Q: What chemical problem does this site on a STAS domain-containing protein from Bacillota pose for a minibinder?

A: The surface is mostly helical and mixes hydrophobic side chains with charged and polar ones. A binder has to cover the former without burying the latter unpartnered. All structures and binding outcomes here come from computation, not measurement.

Q: The target sequence is: MPVVRSGDTLVFTGSLTVEDAGEVKQKLQELKGATEPRLDLSGLERFDFSIAQLLLAFVREVKLIGFIPPSDTRLSNILRFLGVC

The starting binder, a three-helix design, is: DEEEEEALFREVVRLLLEIAEALATGDPSFDAKLDRFVELVEGQSPAFKRRVRRINEEVFERIERRIEERQ

Predicted starting complex, target first:
């Protein structure tokens, strides 16, 4: 539920932590096959370092067509600092 | 059993630090280490996962302070 694929967009909502890492990894792996992969993190309210590492590994490997950062500036700044966006 | 779980926790924390170092240095083993980390944690109890989450929260607090210092 917190990670839902809609077409070529993977939508992140709510809270995602290391407890969700297996599902997040699987969904990201499946998105690698998309023609125009997109990530929508606008609904992401909380994440931890493990989720950030999964996102970073993905964006280093896959050229995204679109990326919507978390609405919370604190969270988007962390991702920008790490190089996710 | 408790000794086994504690040893695994130390290994998971060590791996998390190795992943961070691999990321910072551009080490090509980053993806493999991250895959192993997920594999090791996936099969563990909710309590174990919460322990790992607490470590990750400490990492985020550290990162936030670094961002504030640069501003």
């Amino acid at each position: 539920m917190p990670v839902v694929r809609s077409g070529d967009t993977l939508v992140f909502t709510g809270s995602l932590t290391v407890e969700d890492a297996g599902e997040v990894k699987q969904k990201l792996q499946e998105l690698k096959g998309a023609t125009e992969p997109r990530l929508d993190l606008s609904g992401l309210e909380r994440f931890d370092f493990s989720i950030a590492q999964l996102l970073l590994a993905f964006v280093r490997e896959v050229k995204l067509i679109g990326f919507i950062p978390p609405s919370d500036t604190r969270l988007s700044n962390i991702l920008r600092f790490l190089g996710v966006c | 059993d408790e000794e086994e779980e504690e040893a695994l926790f130390r290994e998971v924390v060590r791996l998390l630090l190795e992943i961070a170092e691999a990321l910072a240095t551009g080490d090509p083993s980053f993806d493999a280490k991250l895959d192993r980390f997920v594999e090791l944690v996936e099969g563990q109890s909710p309590a174990f996962k919460r322990r790992v989450r607490r470590i990750n929260e400490e990492v985020f607090e550290r990162i936030e302070r670094r961002i504030e210092e640069r501003q």

Taking it as the current lead, is the K49R+R53Y+V59E variant a poorer binder?

A: Yes, it is predicted to be far poorer, and it has no reliable pose. In the lead, the binder's third helix sets K49 against target E19, pairs R53 with that same glutamate and rests V59 on target F49. Losing a salt bridge and putting a charge beside an aromatic ring could both hurt, but the three changes cannot be separated.

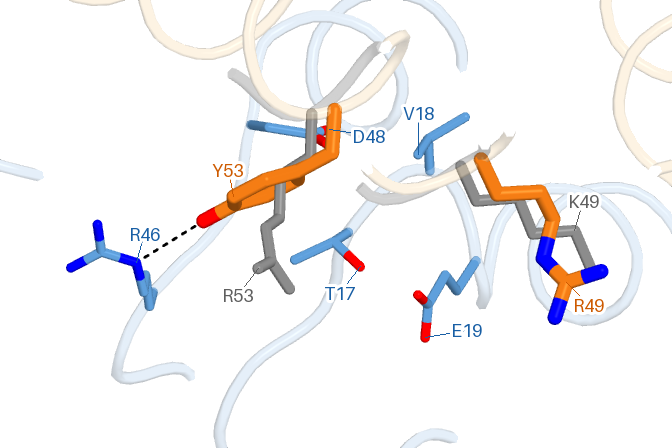
Binder changes R53Y and K49R near target T17, E19 and R46, with old side chains gray, new ones orange and target residues blue. Throughout, dashed lines are the polar contacts of just the one model drawn; some don't hold up in repeat predictions, and the text doesn't count them.

Q: What does A20I+F60E+E64D do to target engagement?

A: It probably weakens it. Binder F60 nestles among target F47, D48, F49, A52 and I78, whereas glutamate only grazes F47 and D48. I20 keeps alanine's contact with target F49, and D64 keeps the salt bridge to target R74 but loses the packing on R74 and I78. Reduced nonpolar coverage is the likely cost.

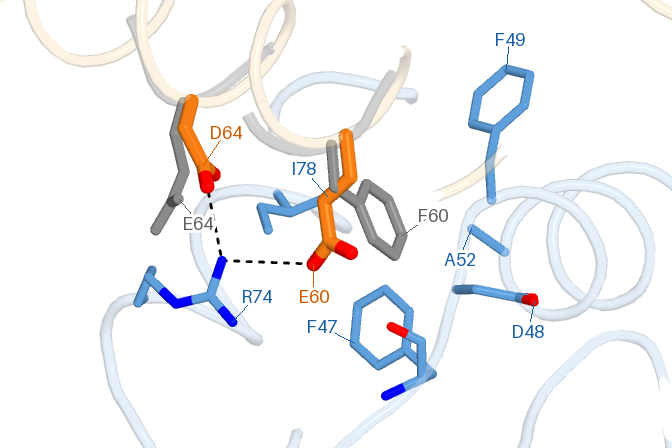
Binder changes F60E and E64D beside target F47, D48, F49, R74 and I78.

Q: Does I19L+L23R+L34F lose or gain affinity?

A: It is predicted to lose affinity. On the first helix, position 19 slips almost clear of target Q53, while R23 stays on target L56 and adds Q53 and a backbone hydrogen bond with R60. On the second, F34 keeps target L54 and trades Q53 for A21, K25 and S50. Contacts elsewhere both form and break, so no single cause stands out.

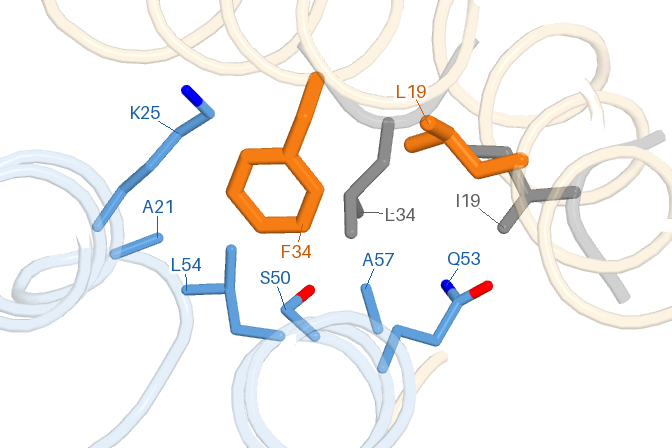
Binder changes L34F and I19L with target A21, K25, Q53 and L54.

Q: Would E42Y+F60H help or hurt the interaction?

A: It is expected to hurt badly, leaving the placement uncertain. Binder E42 hydrogen-bonds to the backbone of target G22, which tyrosine may not manage. Histidine also puts a more polar ring into the largely hydrophobic hollow around binder position 60. Either could be responsible.

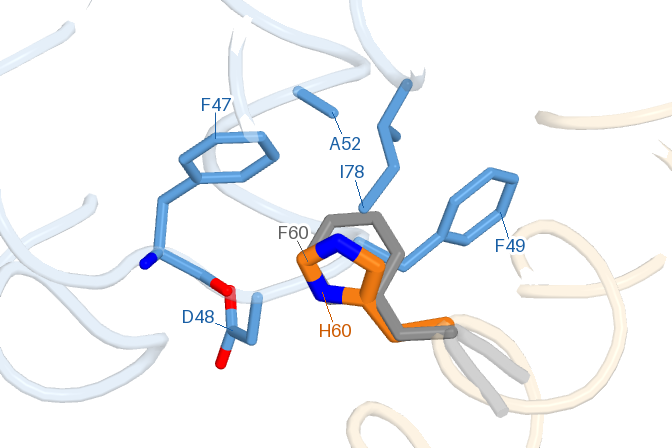
Binder change F60H among target F47, D48, F49, A52 and I78.

Q: Assume V38Q is introduced. Is binding predicted to drop?

A: Yes, sharply, with no trustworthy pose. V38, on the binder's second helix, fits against target A21 and K25. This change comes alone, so the position itself matters, and the spot seems to suit a compact nonpolar side chain better than a longer, polar amide.

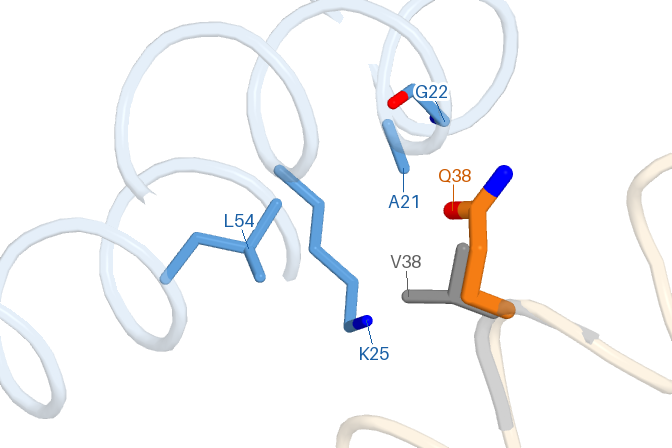
The binder's V38Q variant laid onto the earlier design's pose, beside target A21, G22 and K25.

Q: Is the E57H variant a poorer binder than the current lead?

A: Yes, the prediction is poorer, and the pose becomes uncertain. Binder E57, on the third helix, forms a salt bridge with R46 in a target loop. Histidine has no negative charge to offer, which plausibly explains the loss.

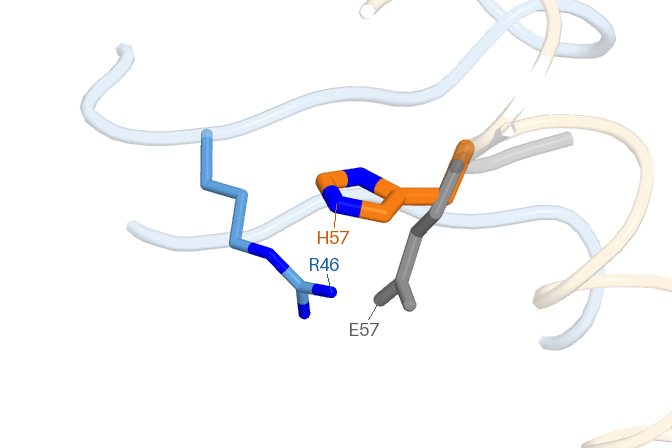
Binder change E57H opposite target R46.

Q: How does V38N+F60L+I67R affect engagement?

A: It probably becomes much weaker, and no dependable pose emerges. Binder position 38 again takes an amide, a chemistry that already fares badly there. Arginine brings charge to where I67 covers target I78 and F81. Leucine keeps position 60 hydrophobic, and its own effect cannot be read in this company.

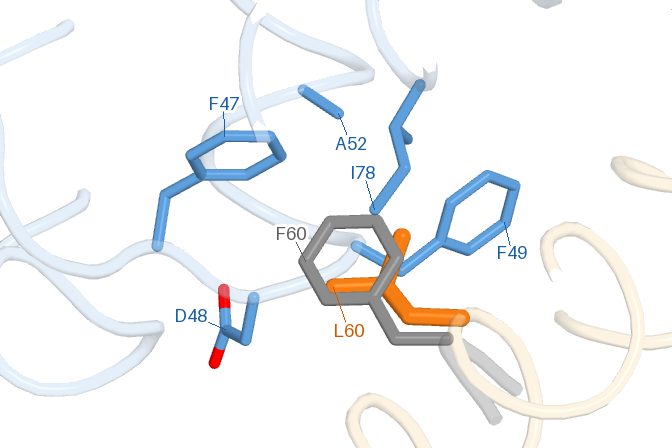
Binder change F60L beside target F47, F49, A52 and I78.

Q: Is affinity gained or lost with L34S?

A: Neither, by the prediction. Binder L34 leans on target Q53 and L54, and serine replaces that packing with a hydrogen bond to Q53. Nearby contacts shift too, with binder L23 reaching target L82 and binder V38 leaving target A21. The gains and losses apparently balance, but the lead keeps leucine.

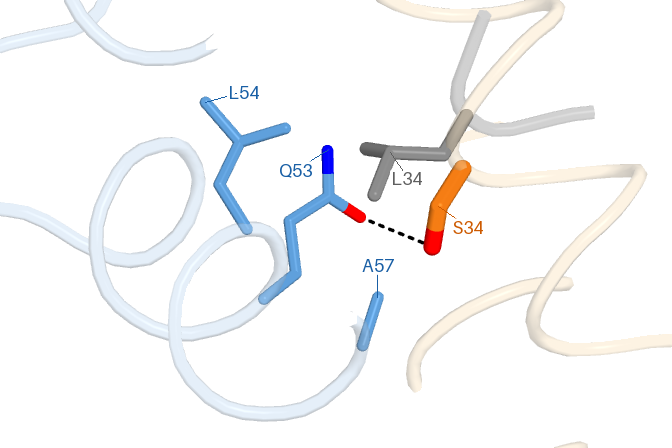
Binder change L34S near target Q53, L54 and A57.

Q: Does I19L+F37L help or hurt?

A: It is predicted to hurt greatly, with no convincing pose. Binder I19 meets target Q53, and binder F37 lies over target V18. Both replacements remain hydrophobic, so shape or size may be the issue, though which position matters more is unresolved.

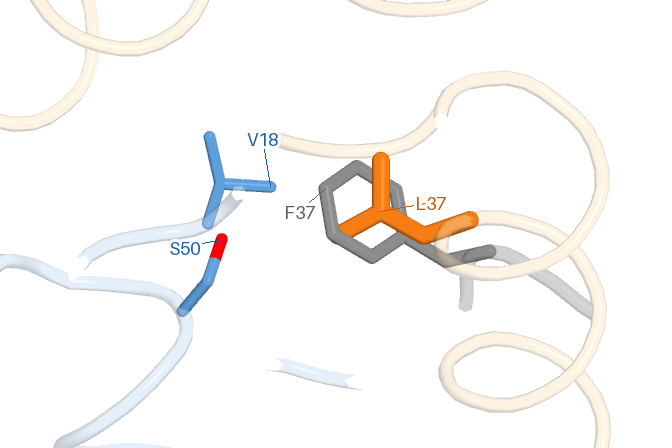
Binder change F37L next to target V18 and S50.

Q: Suppose R50E is made. Does predicted binding fall?

A: Yes, it falls. Binder position 50, on the third helix, only brushes target E19 before and after, so direct contacts do not explain this. Turning a positive charge negative near that glutamate may create repulsion at a distance.

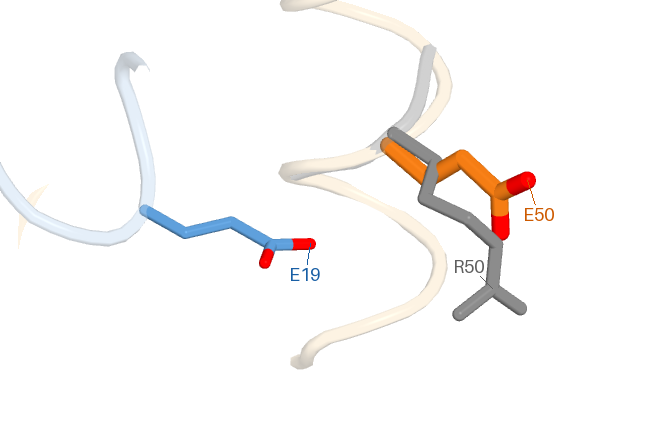
Binder change R50E near target E19.

Q: Is D35N+E42L+V59A poorer at binding than the current lead?

A: Yes, far poorer in the prediction, and it cannot be placed reliably. Asparagine removes the charge that binder D35 pairs with target K25. Leucine's side chain cannot make the hydrogen bond from binder E42 to target G22, and alanine offers target F49 less surface than V59 does. Any of these could contribute.

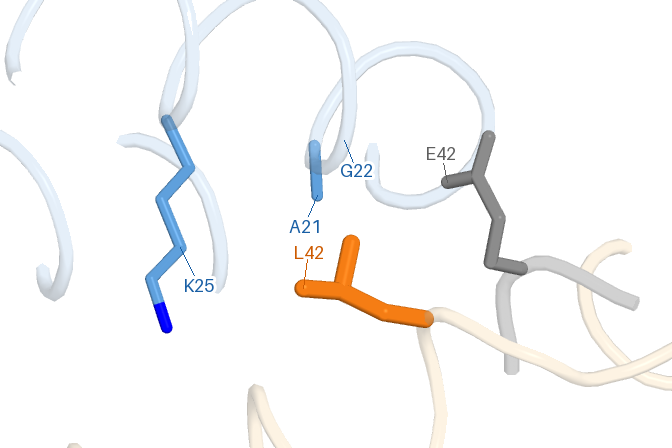
Binder change E42L beside target A21, G22 and K25.

Q: What is the consequence of F30W for engagement?

A: It is probably stronger, and this variant becomes the current lead. Both rings sit on target A57 from the binder's second helix, so the differences lie around them. Binder L16 gains a backbone hydrogen bond with target Q53. Binder L23 gains one with target R60 and takes over from L34 in touching Q53. The larger ring may settle the neighboring first helix into a better position.

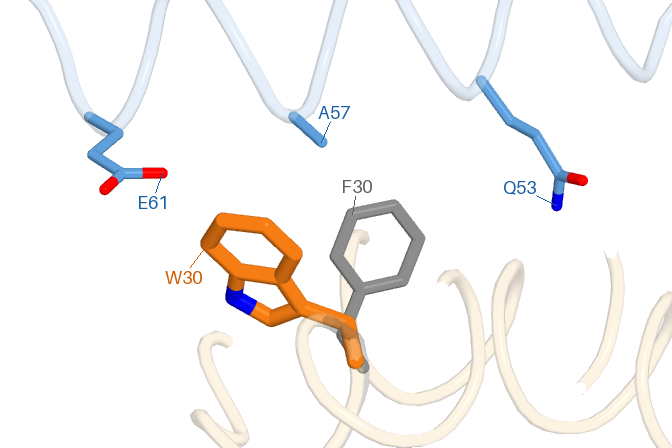
Binder change F30W with target Q53, A57 and E61.

Q: Against that lead, does I19V+K49R+R53L gain or lose affinity?

A: It is predicted to lose a great deal, along with any well-defined pose. Binder R53 lies along target T17 and V18 and pairs with E19, a salt bridge leucine cannot make. Valine also shortens the binder side chain facing target Q53. K49R retains its charge, but it accompanies both replacements of R53 so far, so arginine's role remains an inference.

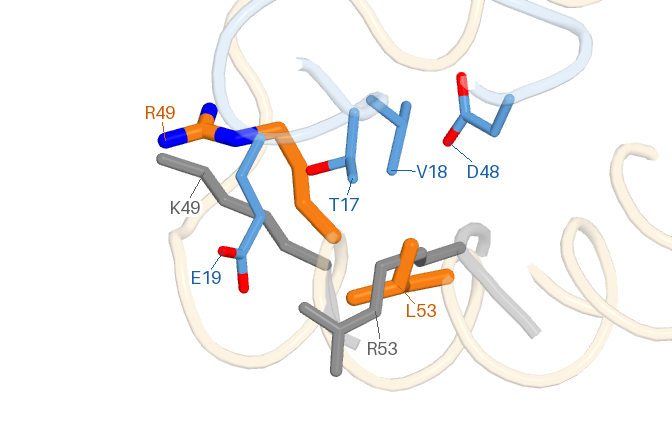
Binder changes R53L and K49R near target T17, V18 and E19.

Q: Would A20K+F60L+I63V help or hurt?

A: It is expected to help, and all three changes carry forward. Binder K20 touches target F49 as alanine does, presumably through its carbon chain. L60 keeps phenylalanine's contacts with target F47, D48, F49 and I78, while V63 stays on F81 and exchanges F49 for L82. No change earns sole credit, but position 60 evidently need not be aromatic. That points suspicion at V38N or I67R in the earlier round containing F60L.

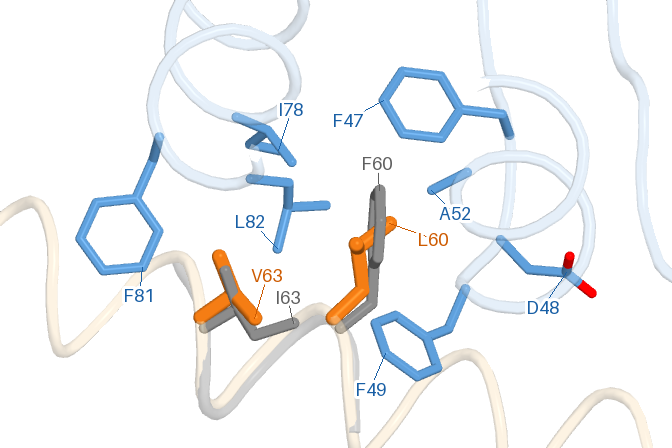
Binder changes F60L and I63V against target F47, F49, I78, F81 and L82.

Q: With F37A+G43A introduced, is binding predicted to drop?

A: Yes, steeply, and the pose is unreliable. Binder F37 covers target V18 and S50, which alanine is probably too small to do. This agrees with the round containing F37L, though neither isolates the position. G43 sits in a binder loop with no lasting target contact, but replacing it could strain the turn.

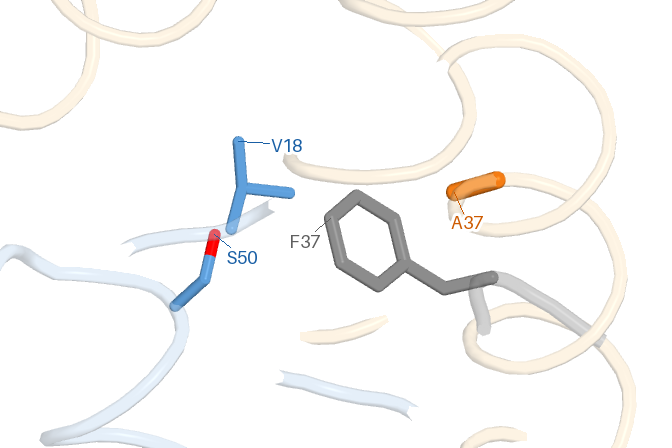
Binder change F37A facing target V18 and S50.

Q: Is V41F+N56T+L60W a poorer binder than the current lead?

A: Yes, it is modelled as much poorer, with no credible placement. Binder N56 lies against target D48, F49 and S50 and hydrogen-bonds to S50, a fit that branched threonine may not reproduce. Tryptophan could overfill the hollow holding binder L60, and phenylalanine adds bulk where binder V41 just reaches target V18. The blame cannot be divided.

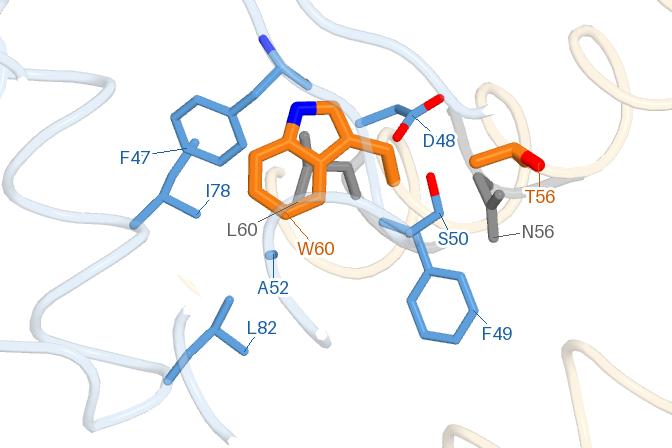
Binder changes L60W and N56T among target F47, D48, F49, S50 and I78.

Q: What happens to engagement with R53W+V59W?

A: It is probably far weaker, and the pose is in doubt. The binder again gives up the R53 salt bridge to target E19, this time with K49 intact. A bulky ring also replaces the small valine on target F49. Lost charge pairing and crowding are both plausible causes.

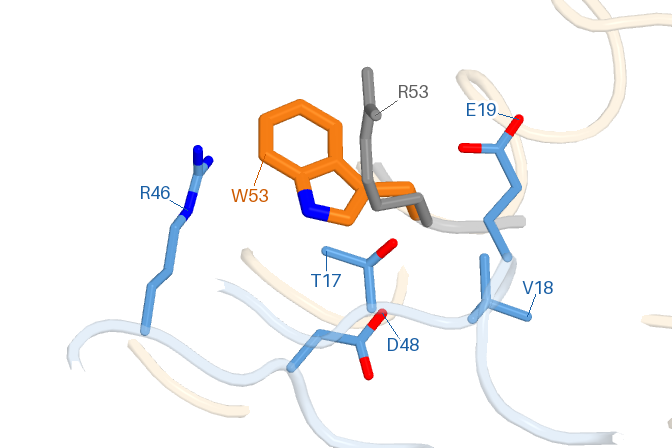
Binder change R53W beside target T17, V18, E19 and R46.

Q: Does L16T+I67M lose or gain affinity?

A: It is predicted to gain substantially and becomes the current lead. On the first helix, T16 meets target F49, and binder K20 takes over L16's backbone hydrogen bond with target Q53. On the third, M67 keeps isoleucine's contacts with target I78 and F81 and extends to N77. Binder N56 also gains hydrogen bonds to the backbone of target F49 and S50. The pair seems to seat the binder more snugly, though neither change is tested alone.

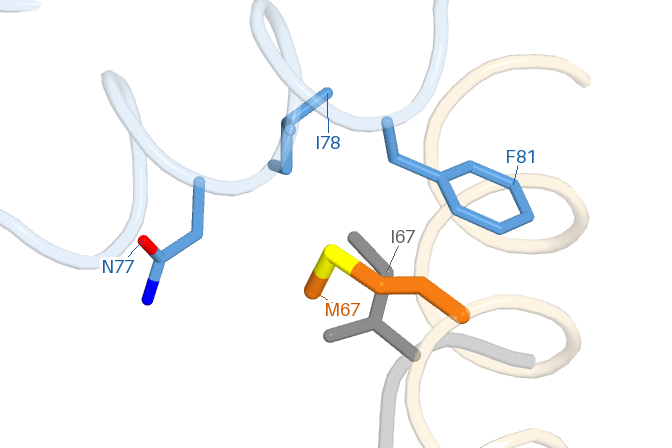
Binder change I67M against target N77, I78 and F81.

Q: Which design is best overall?

A: This last lead, carrying L16T+A20K+F30W+F60L+I63V+I67M. It is predicted to bind far better than the starting design, with a confidently modelled interface.

Its sequence is: DEEEEEALFREVVRLTLEIKEALATGDPSWDAKLDRFVELVEGQSPAFKRRVRRINEEVLERVERRMEERQ

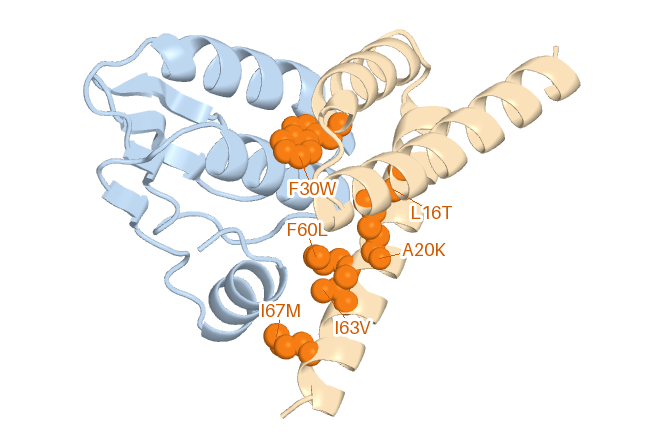
The whole final complex, with the target pale blue, the binder pale orange and side chains that differ from the start as orange spheres.

Q: What does this target want from a binder?

A: The predictions favor close nonpolar coverage of target F49 and the neighboring I78, F81 and L82. Binder T16, K20, V59, L60 and V63 surround F49, while V63 and M67 cover F81. Position 60 accommodates leucine or phenylalanine, and N56 supplies hydrogen bonds to the target backbone beside it.

On the binder's second helix, they favor tryptophan at 30, compact valine at 38 and, less certainly, phenylalanine at 37 over target V18. Position 34 is more forgiving and accepts serine.

They also favor complementary charges around that core. The clearest evidence is for keeping binder E57, which starts out paired with target R46, and R50 near target E19. The best design also pairs binder R53 with target E19, D31 and D35 with target K25, and E64 with target R74.

The predictions argue against an amide at binder position 38, an acid at 50 and histidine at 57. With less certainty, since those changes come in groups, they discourage removing the charge at 53, shrinking 37, and placing polar or very bulky side chains at 59 and 60.